Client: An arginine sits on a helix of my target, an HMA domain-containing protein from Pseudomonadota, beside an exposed strand. I have a nanobody designed against that surface.

Target sequence: MTTSHVKVLIHVNDVLDEGTSRPLLTCLREVPGVTQVSFDPKQEHLIVVQYQPNTTSSKELLESVLKHGHQAQLIGL

Starting nanobody: QVQLVESGGGLAKPGGSLRLSCVATGTIYSINTMGWYRQAPGKDRELVAEISSGGSTKYADSVKGRFTISRDDAKNAVYLQMSDLKSEDTAVYYCNIRQFVREGGWLTLTDYWGQGTRVTVSS

How do they meet?

Consultant: Every structure and binding outcome I describe is a computational prediction, not a measured result. Numbering is sequential along each chain, not by an antibody scheme.

Your arginine is the target's R29. In the binder's CDR3 loop, D111 forms a salt bridge with it, while L109 and the like-charged R98 lie against it. The backbones of binder L107 and L109 hydrogen-bond to target F39 and V37, and binder W106 rests across the target's strands. On the helix side, binder F100 covers target R22 and L25.

Client: How would binding shift if the binder took on R102L/L109D?

Consultant: It would likely weaken. Binder R102 pairs with target E18, and L109 leans on target R29 and V37. The variant cannot be placed reliably, so I can only infer a cause: leucine cannot keep the salt bridge, and aspartate brings a charge to a partly hydrophobic spot.

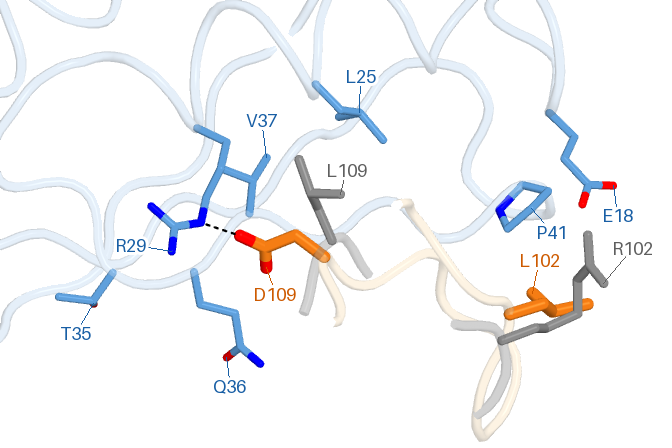
R102L/L109D, with old side chains gray, new ones orange, and target residues including E18, R29 and V37 blue. Here and below, any dashes link polar atoms that lie close in one sampled model; the text counts only contacts that most of the models share.

Client: Does W106E/T108S damage binding?

Consultant: It does; predicted binding suffers badly. Binder W106 spreads over target S38, F39, D40 and V48, and T108 hydrogen-bonds to target S38. The new contacts are uncertain, but glutamate would give up the broad ring and bring negative charge near target D40.

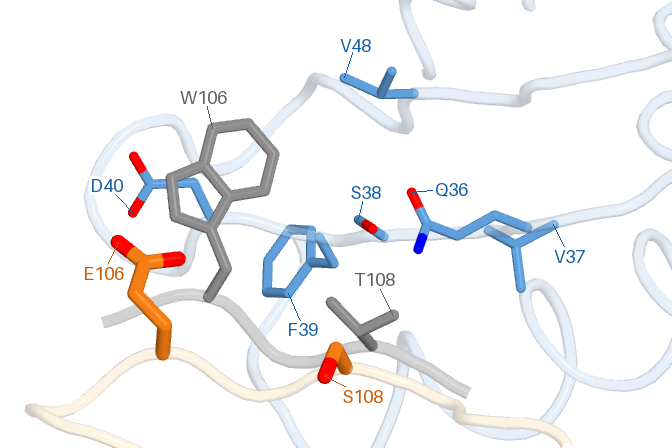
W106E/T108S laid onto the earlier pose, near target S38, D40 and V48.

Client: Would N32S/R98D hurt how the binder sticks?

Consultant: Yes, it's predicted to hurt. Binder N32 only grazes target T26, and R98 lies against target R29. Reversing that charge looks attractive, yet no dependable complex emerges, and the contacts don't explain the loss.

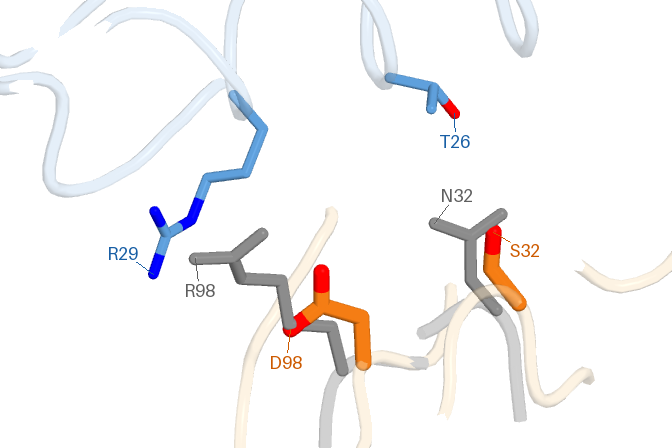
N32S/R98D beside target T26 and R29.

Client: Does T33Y/T108S represent an improvement?

Consultant: No, a predicted regression, with no settled binding mode. Binder T33 has no stable partner, while T108 meets target Q36 and S38. Serine keeps the hydroxyl but drops a methyl group; either that or the bulk of tyrosine could be responsible.

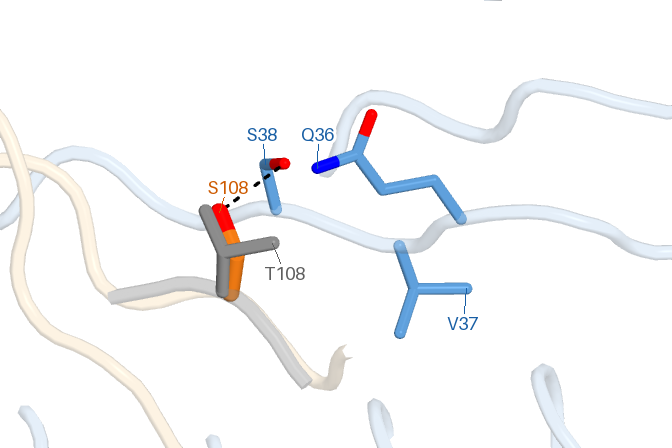
T108S beside target Q36, V37 and S38.

Client: Should G105A/L109Q be considered a gain-of-binding variant?

Consultant: No, it loses heavily in the model. Binder G105 skims target D40 and P41, and L109 lies between target R29 and V37. Without a trustworthy structure, my guess is that polar glutamine suits that niche poorly, or alanine restricts the loop.

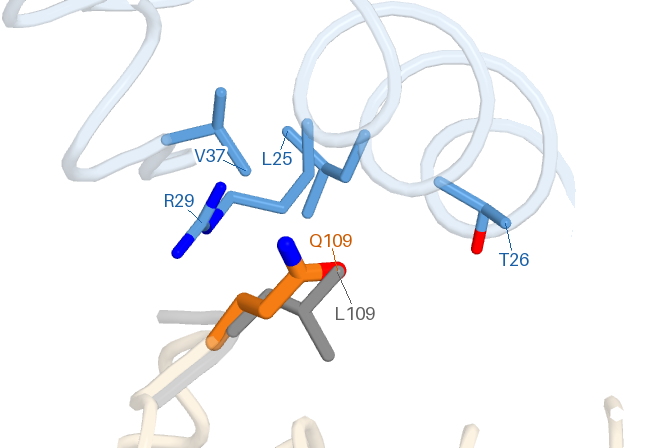
L109Q laid onto the earlier pose, near target L25, R29 and V37.

Client: In what direction, if any, would K58R/F100R move binding?

Consultant: Steeply downward, by prediction. Binder K58 hardly reaches target E30, and its mutation keeps the charge. F100 lies on target R22 and L25, where an arginine would plausibly be repelled by R22, though the variant's placement is unresolved.

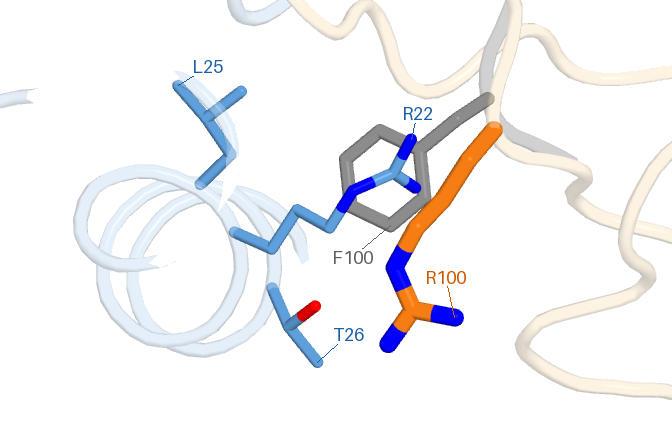
F100R laid onto the earlier pose, near target R22, L25 and T26.

Client: How would binding shift with F100I/G105E?

Consultant: It would likely weaken a great deal, and no clear pose remains. Branched isoleucine may fit against target R22 and L25 less well than the ring does. Glutamate at binder 105 would also cost flexibility and put an acid near target D40.

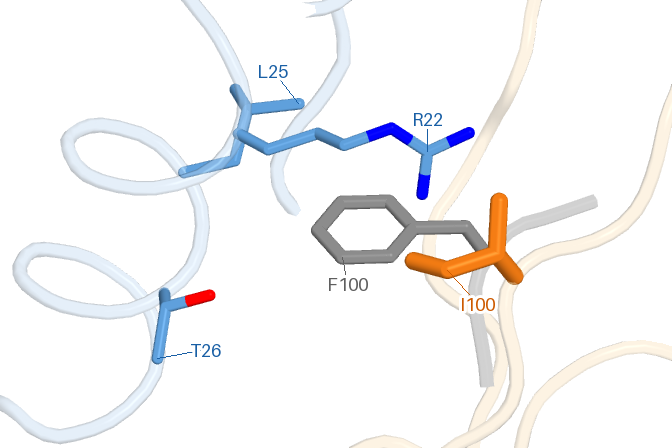
F100I laid onto the earlier pose, near target R22, L25 and T26.

Client: Does R98S/L107I damage binding?

Consultant: It doesn't; predicted binding is about stable, and the starting design stays the running best. Binder S98 leaves target R29, shedding both repulsion and packing. I107 keeps the backbone bond to target F39 and contact with E18, but trades R22 and L25 for P41. Binder S30 gains a hydrogen bond to target R22, so gains and losses may cancel.

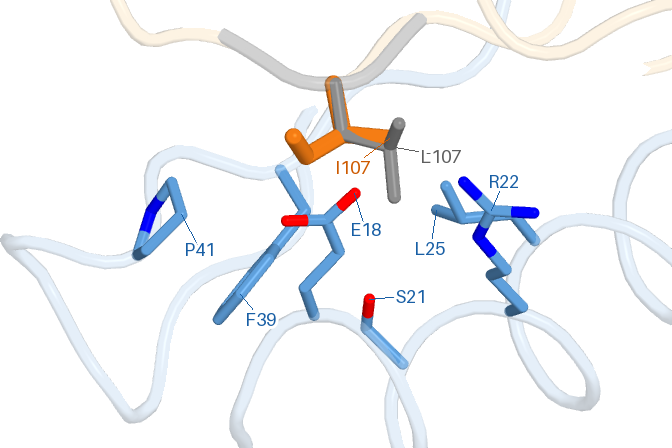
L107I among target E18, R22, L25, F39 and P41.

Client: Would R98W/T108V hurt?

Consultant: No, it's predicted to help. Binder W98 lies against target R29 without the charge conflict and also reaches T35; an aromatic face is a natural partner for arginine. V108 gives up the hydrogen bond to target S38 but nestles against Q36 and S38. Target R29 switches its salt bridge from binder D111 to E50 and meets binder T33, while binder L109 shifts its packing from target V37 to L25. Neither mutation can claim the gain alone, and both enter the running best.

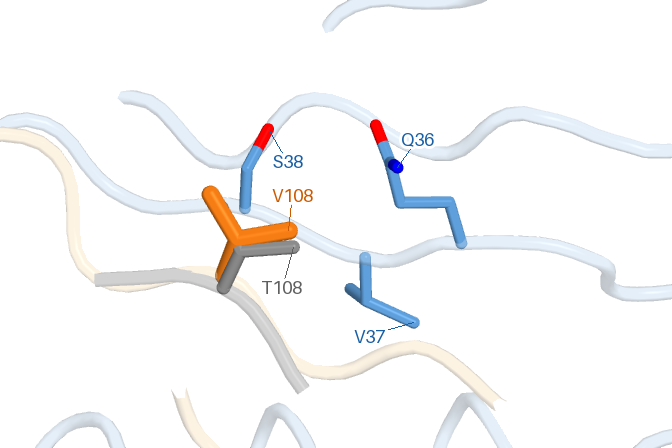
T108V beside target Q36, V37 and S38.

Client: Is W106F/L109F an improvement on that?

Consultant: No, a large computed regression, leaving the new contacts unknown. At binder 106, phenylalanine would cover less of the patch around target S38 and V48. At 109, it may be too bulky beside target L25 and R29. Staying hydrophobic apparently isn't enough.

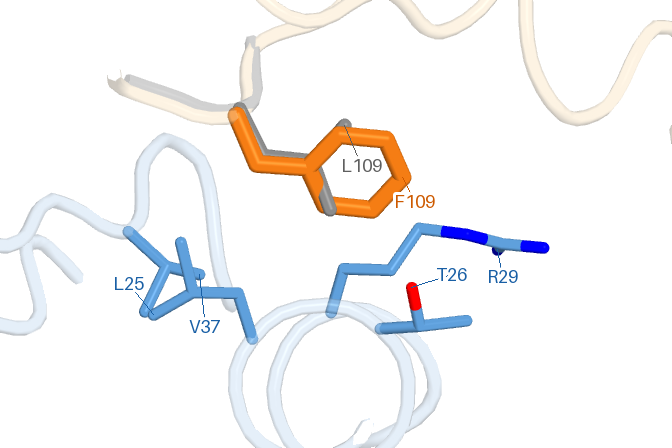
L109F laid onto the earlier pose, near target L25, R29 and V37.

Client: Should E50Y/L107T count as a gain?

Consultant: No, it is expected to lose much of its binding. Tyrosine cannot replace binder E50's salt bridge to target R29, and threonine is shorter and more polar than L107, which spans target E18, R22 and L25. Either could matter, but there is no firm structure to check.

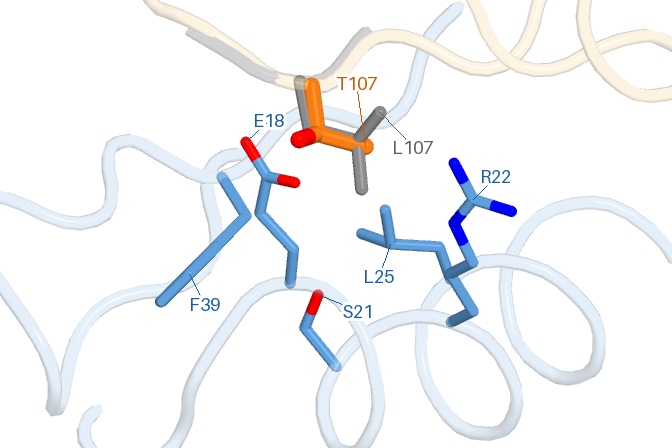
L107T among target E18, R22, L25 and F39.

Client: Which way, if any, would W98V/D111Y move binding?

Consultant: Far downward in the model, which finds no convincing arrangement. Valine probably cannot span target R29 and T35 as binder W98 does. D111 only brushes target T35, but tyrosine might crowd it.

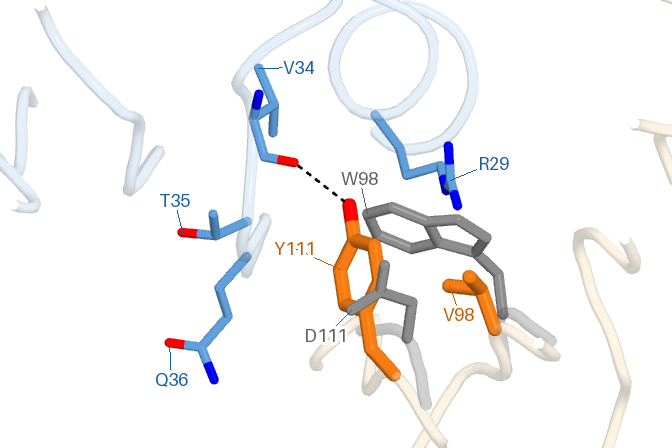
W98V/D111Y near target R29, V34 and T35.

Client: How would binding respond to S30Q/W106T?

Consultant: It is predicted to weaken sharply. Binder S30 makes only glancing contact with target R22, so I suspect the loss of W106, whose coverage of the target's strands a small threonine cannot match. The variant's own contacts are undetermined.

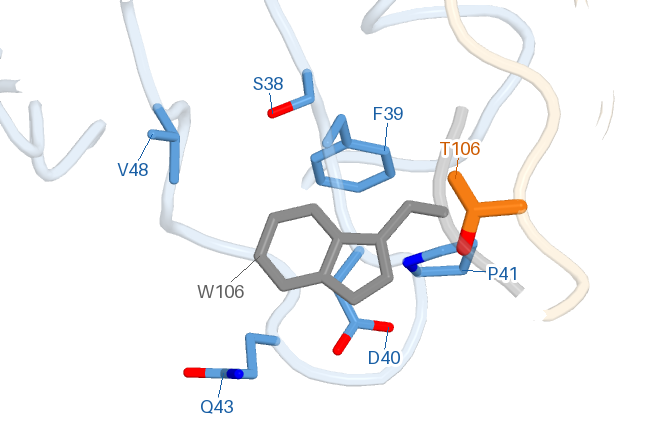
W106T laid onto the earlier pose, near target S38, F39, D40 and V48.

Client: Does F100L/L107I damage binding?

Consultant: It does; modelled binding suffers severely, and the pose becomes uncertain. Binder F100 and L107 both touch target R22 and L25, so reshaping them together may loosen that patch. L107I is tolerated alongside R98S, which casts suspicion on F100L, but the backgrounds differ.

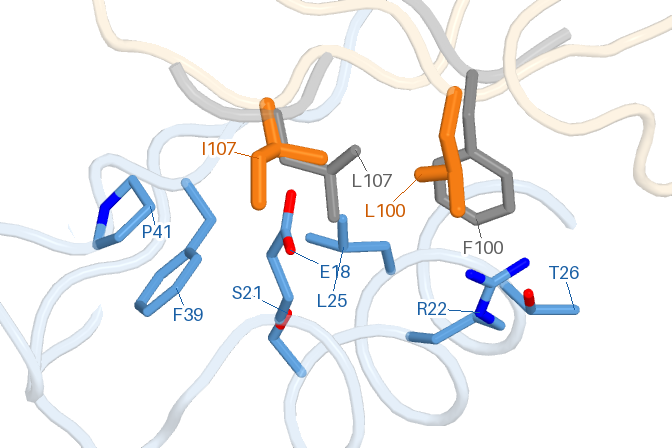
F100L/L107I near target E18, R22, L25 and F39.

Client: Would T33F/F100E hurt how it sticks?

Consultant: No, the prediction is that it helps. Binder E100 exchanges the ring's packing for a salt bridge with target R22. F33 loses threonine's hydrogen bond to target R29 but lies against both R29 and T26. Elsewhere, binder K58 pairs with target E30, L109 regains target V37, and T110 hydrogen-bonds to the backbone of target T35. Matching the helix's charges seems useful, though the mutations aren't separated. Both join the running best.

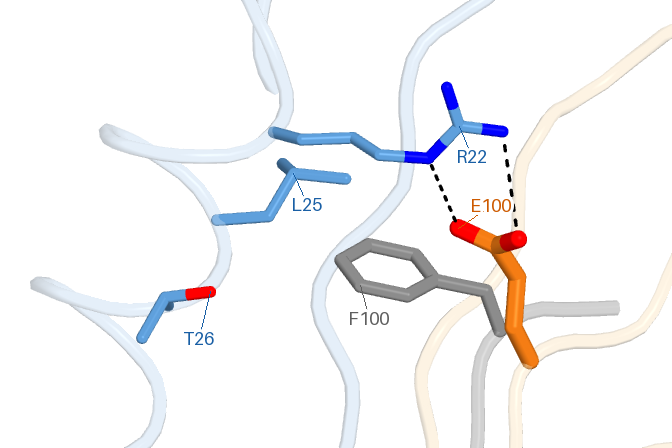
F100E beside target R22, L25 and T26.

Client: Does F33T/W98R represent an improvement?

Consultant: No, a major predicted regression. Binder T33 makes no lasting contact, and R98 again sets a positive charge beside target R29. That arginine returns from binder E50 to D111, and binder K58 loses target E30. I infer that one or both rings help hold the surrounding salt bridges in place.

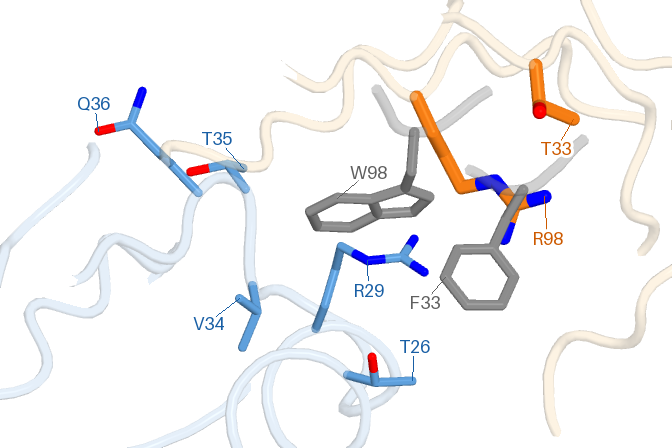
F33T/W98R near target T26, R29, V34 and T35.

Client: Should G104R/D111S be considered a gain-of-binding variant?

Consultant: Yes, it gains predicted binding, and both mutations carry forward. Binder 104 has no consistent target contact before or after. S111 keeps the packing and backbone hydrogen bond that D111 makes with target T35 in the running best. Binder W106 adds a hydrogen bond to target D40, while T110 moves its hydrogen bond from target T35 to Q36 and loses packing there. Perhaps an aspartate no longer paired with target R29 is better left neutral.

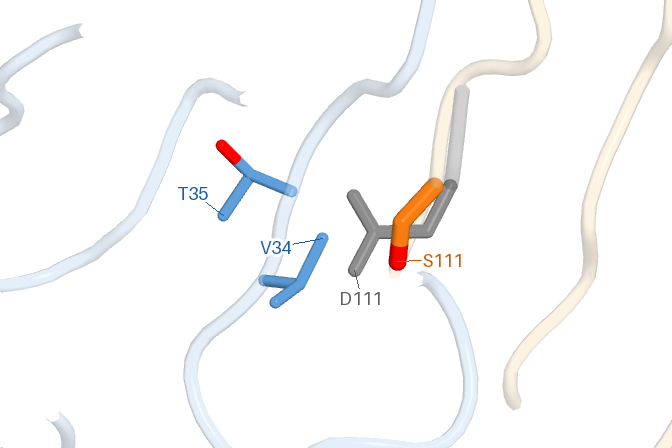
D111S beside target V34 and T35.

Client: In what direction, if any, would Y29S/S111T move binding?

Consultant: Upward, by prediction, making this the running best. The binder's residue 29 has no regular target partner in either form, and T111 holds target T35 just as serine does. The extra methyl may favor an extended backbone, but the contacts don't account for the gain.

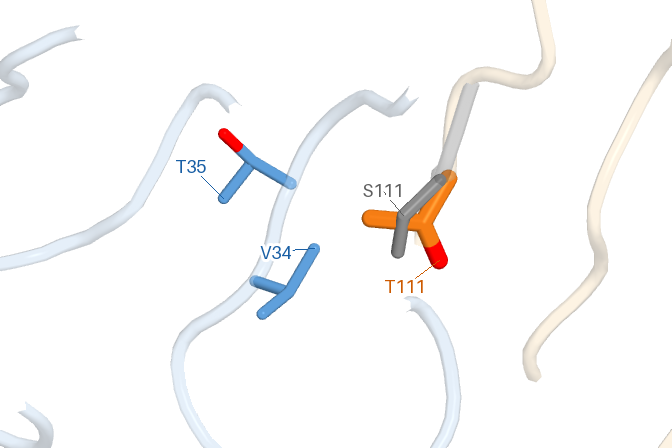
S111T beside target V34 and T35.

Client: How would binding shift with G105Y/W106F?

Consultant: It would likely weaken greatly, with no reliable pose. Phenylalanine is smaller than binder W106 and lacks the ring NH that can hydrogen-bond to target D40. G105 just skirts target E18 and P41, and tyrosine there may distort the turn.

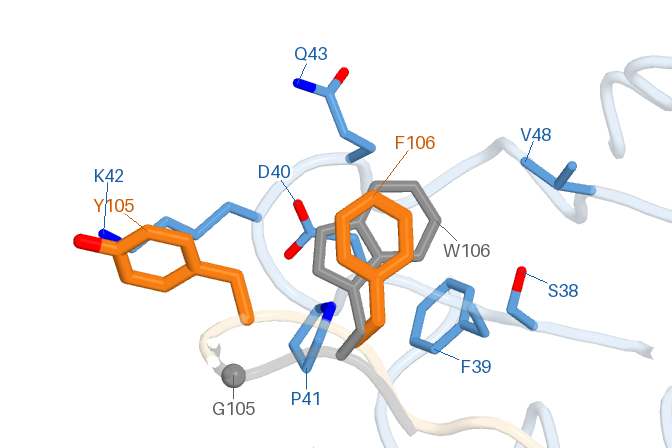
G105Y/W106F near target S38, D40, P41 and V48.

Client: Which design is best overall?

Consultant: The one carrying Y29S/T33F/R98W/F100E/G104R/T108V/D111T. It is predicted to bind far better than the start, with a confidently modelled interface.

Final sequence: QVQLVESGGGLAKPGGSLRLSCVATGTISSINFMGWYRQAPGKDRELVAEISSGGSTKYADSVKGRFTISRDDAKNAVYLQMSDLKSEDTAVYYCNIWQEVRERGWLVLTTYWGQGTRVTVSS

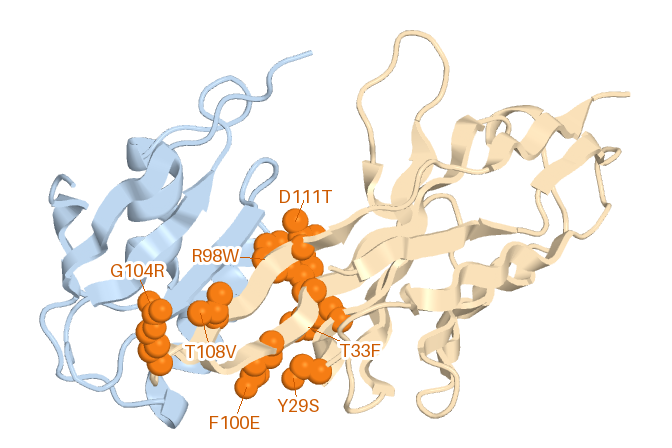
The whole final complex, with the target pale blue, the binder pale orange and side chains that differ from the start as orange spheres.

Client: So what does this target want from a binder?

Consultant: The predictions favor a CDR3 running along the target's strand, with binder 107, 109 and 111 making backbone hydrogen bonds to target F39, V37 and T35. They favor leucines at 107 and 109 against target L25, valine at 108, and a small neutral residue at 111. Tryptophan suits binder 106, covering target S38 and V48 while bonding to D40.

Along the helix, they favor aromatic rings at binder 33 and 98 around target R29, together with opposite charges: binder E50, K58, E100 and R102 facing target R29, E30, R22 and E18, respectively.

They argue against replacing binder W106 or L109, enlarging G105, restoring arginine at 98, or putting arginine, leucine or isoleucine at 100. Every variant changes a pair of residues, so each single-position preference remains an inference.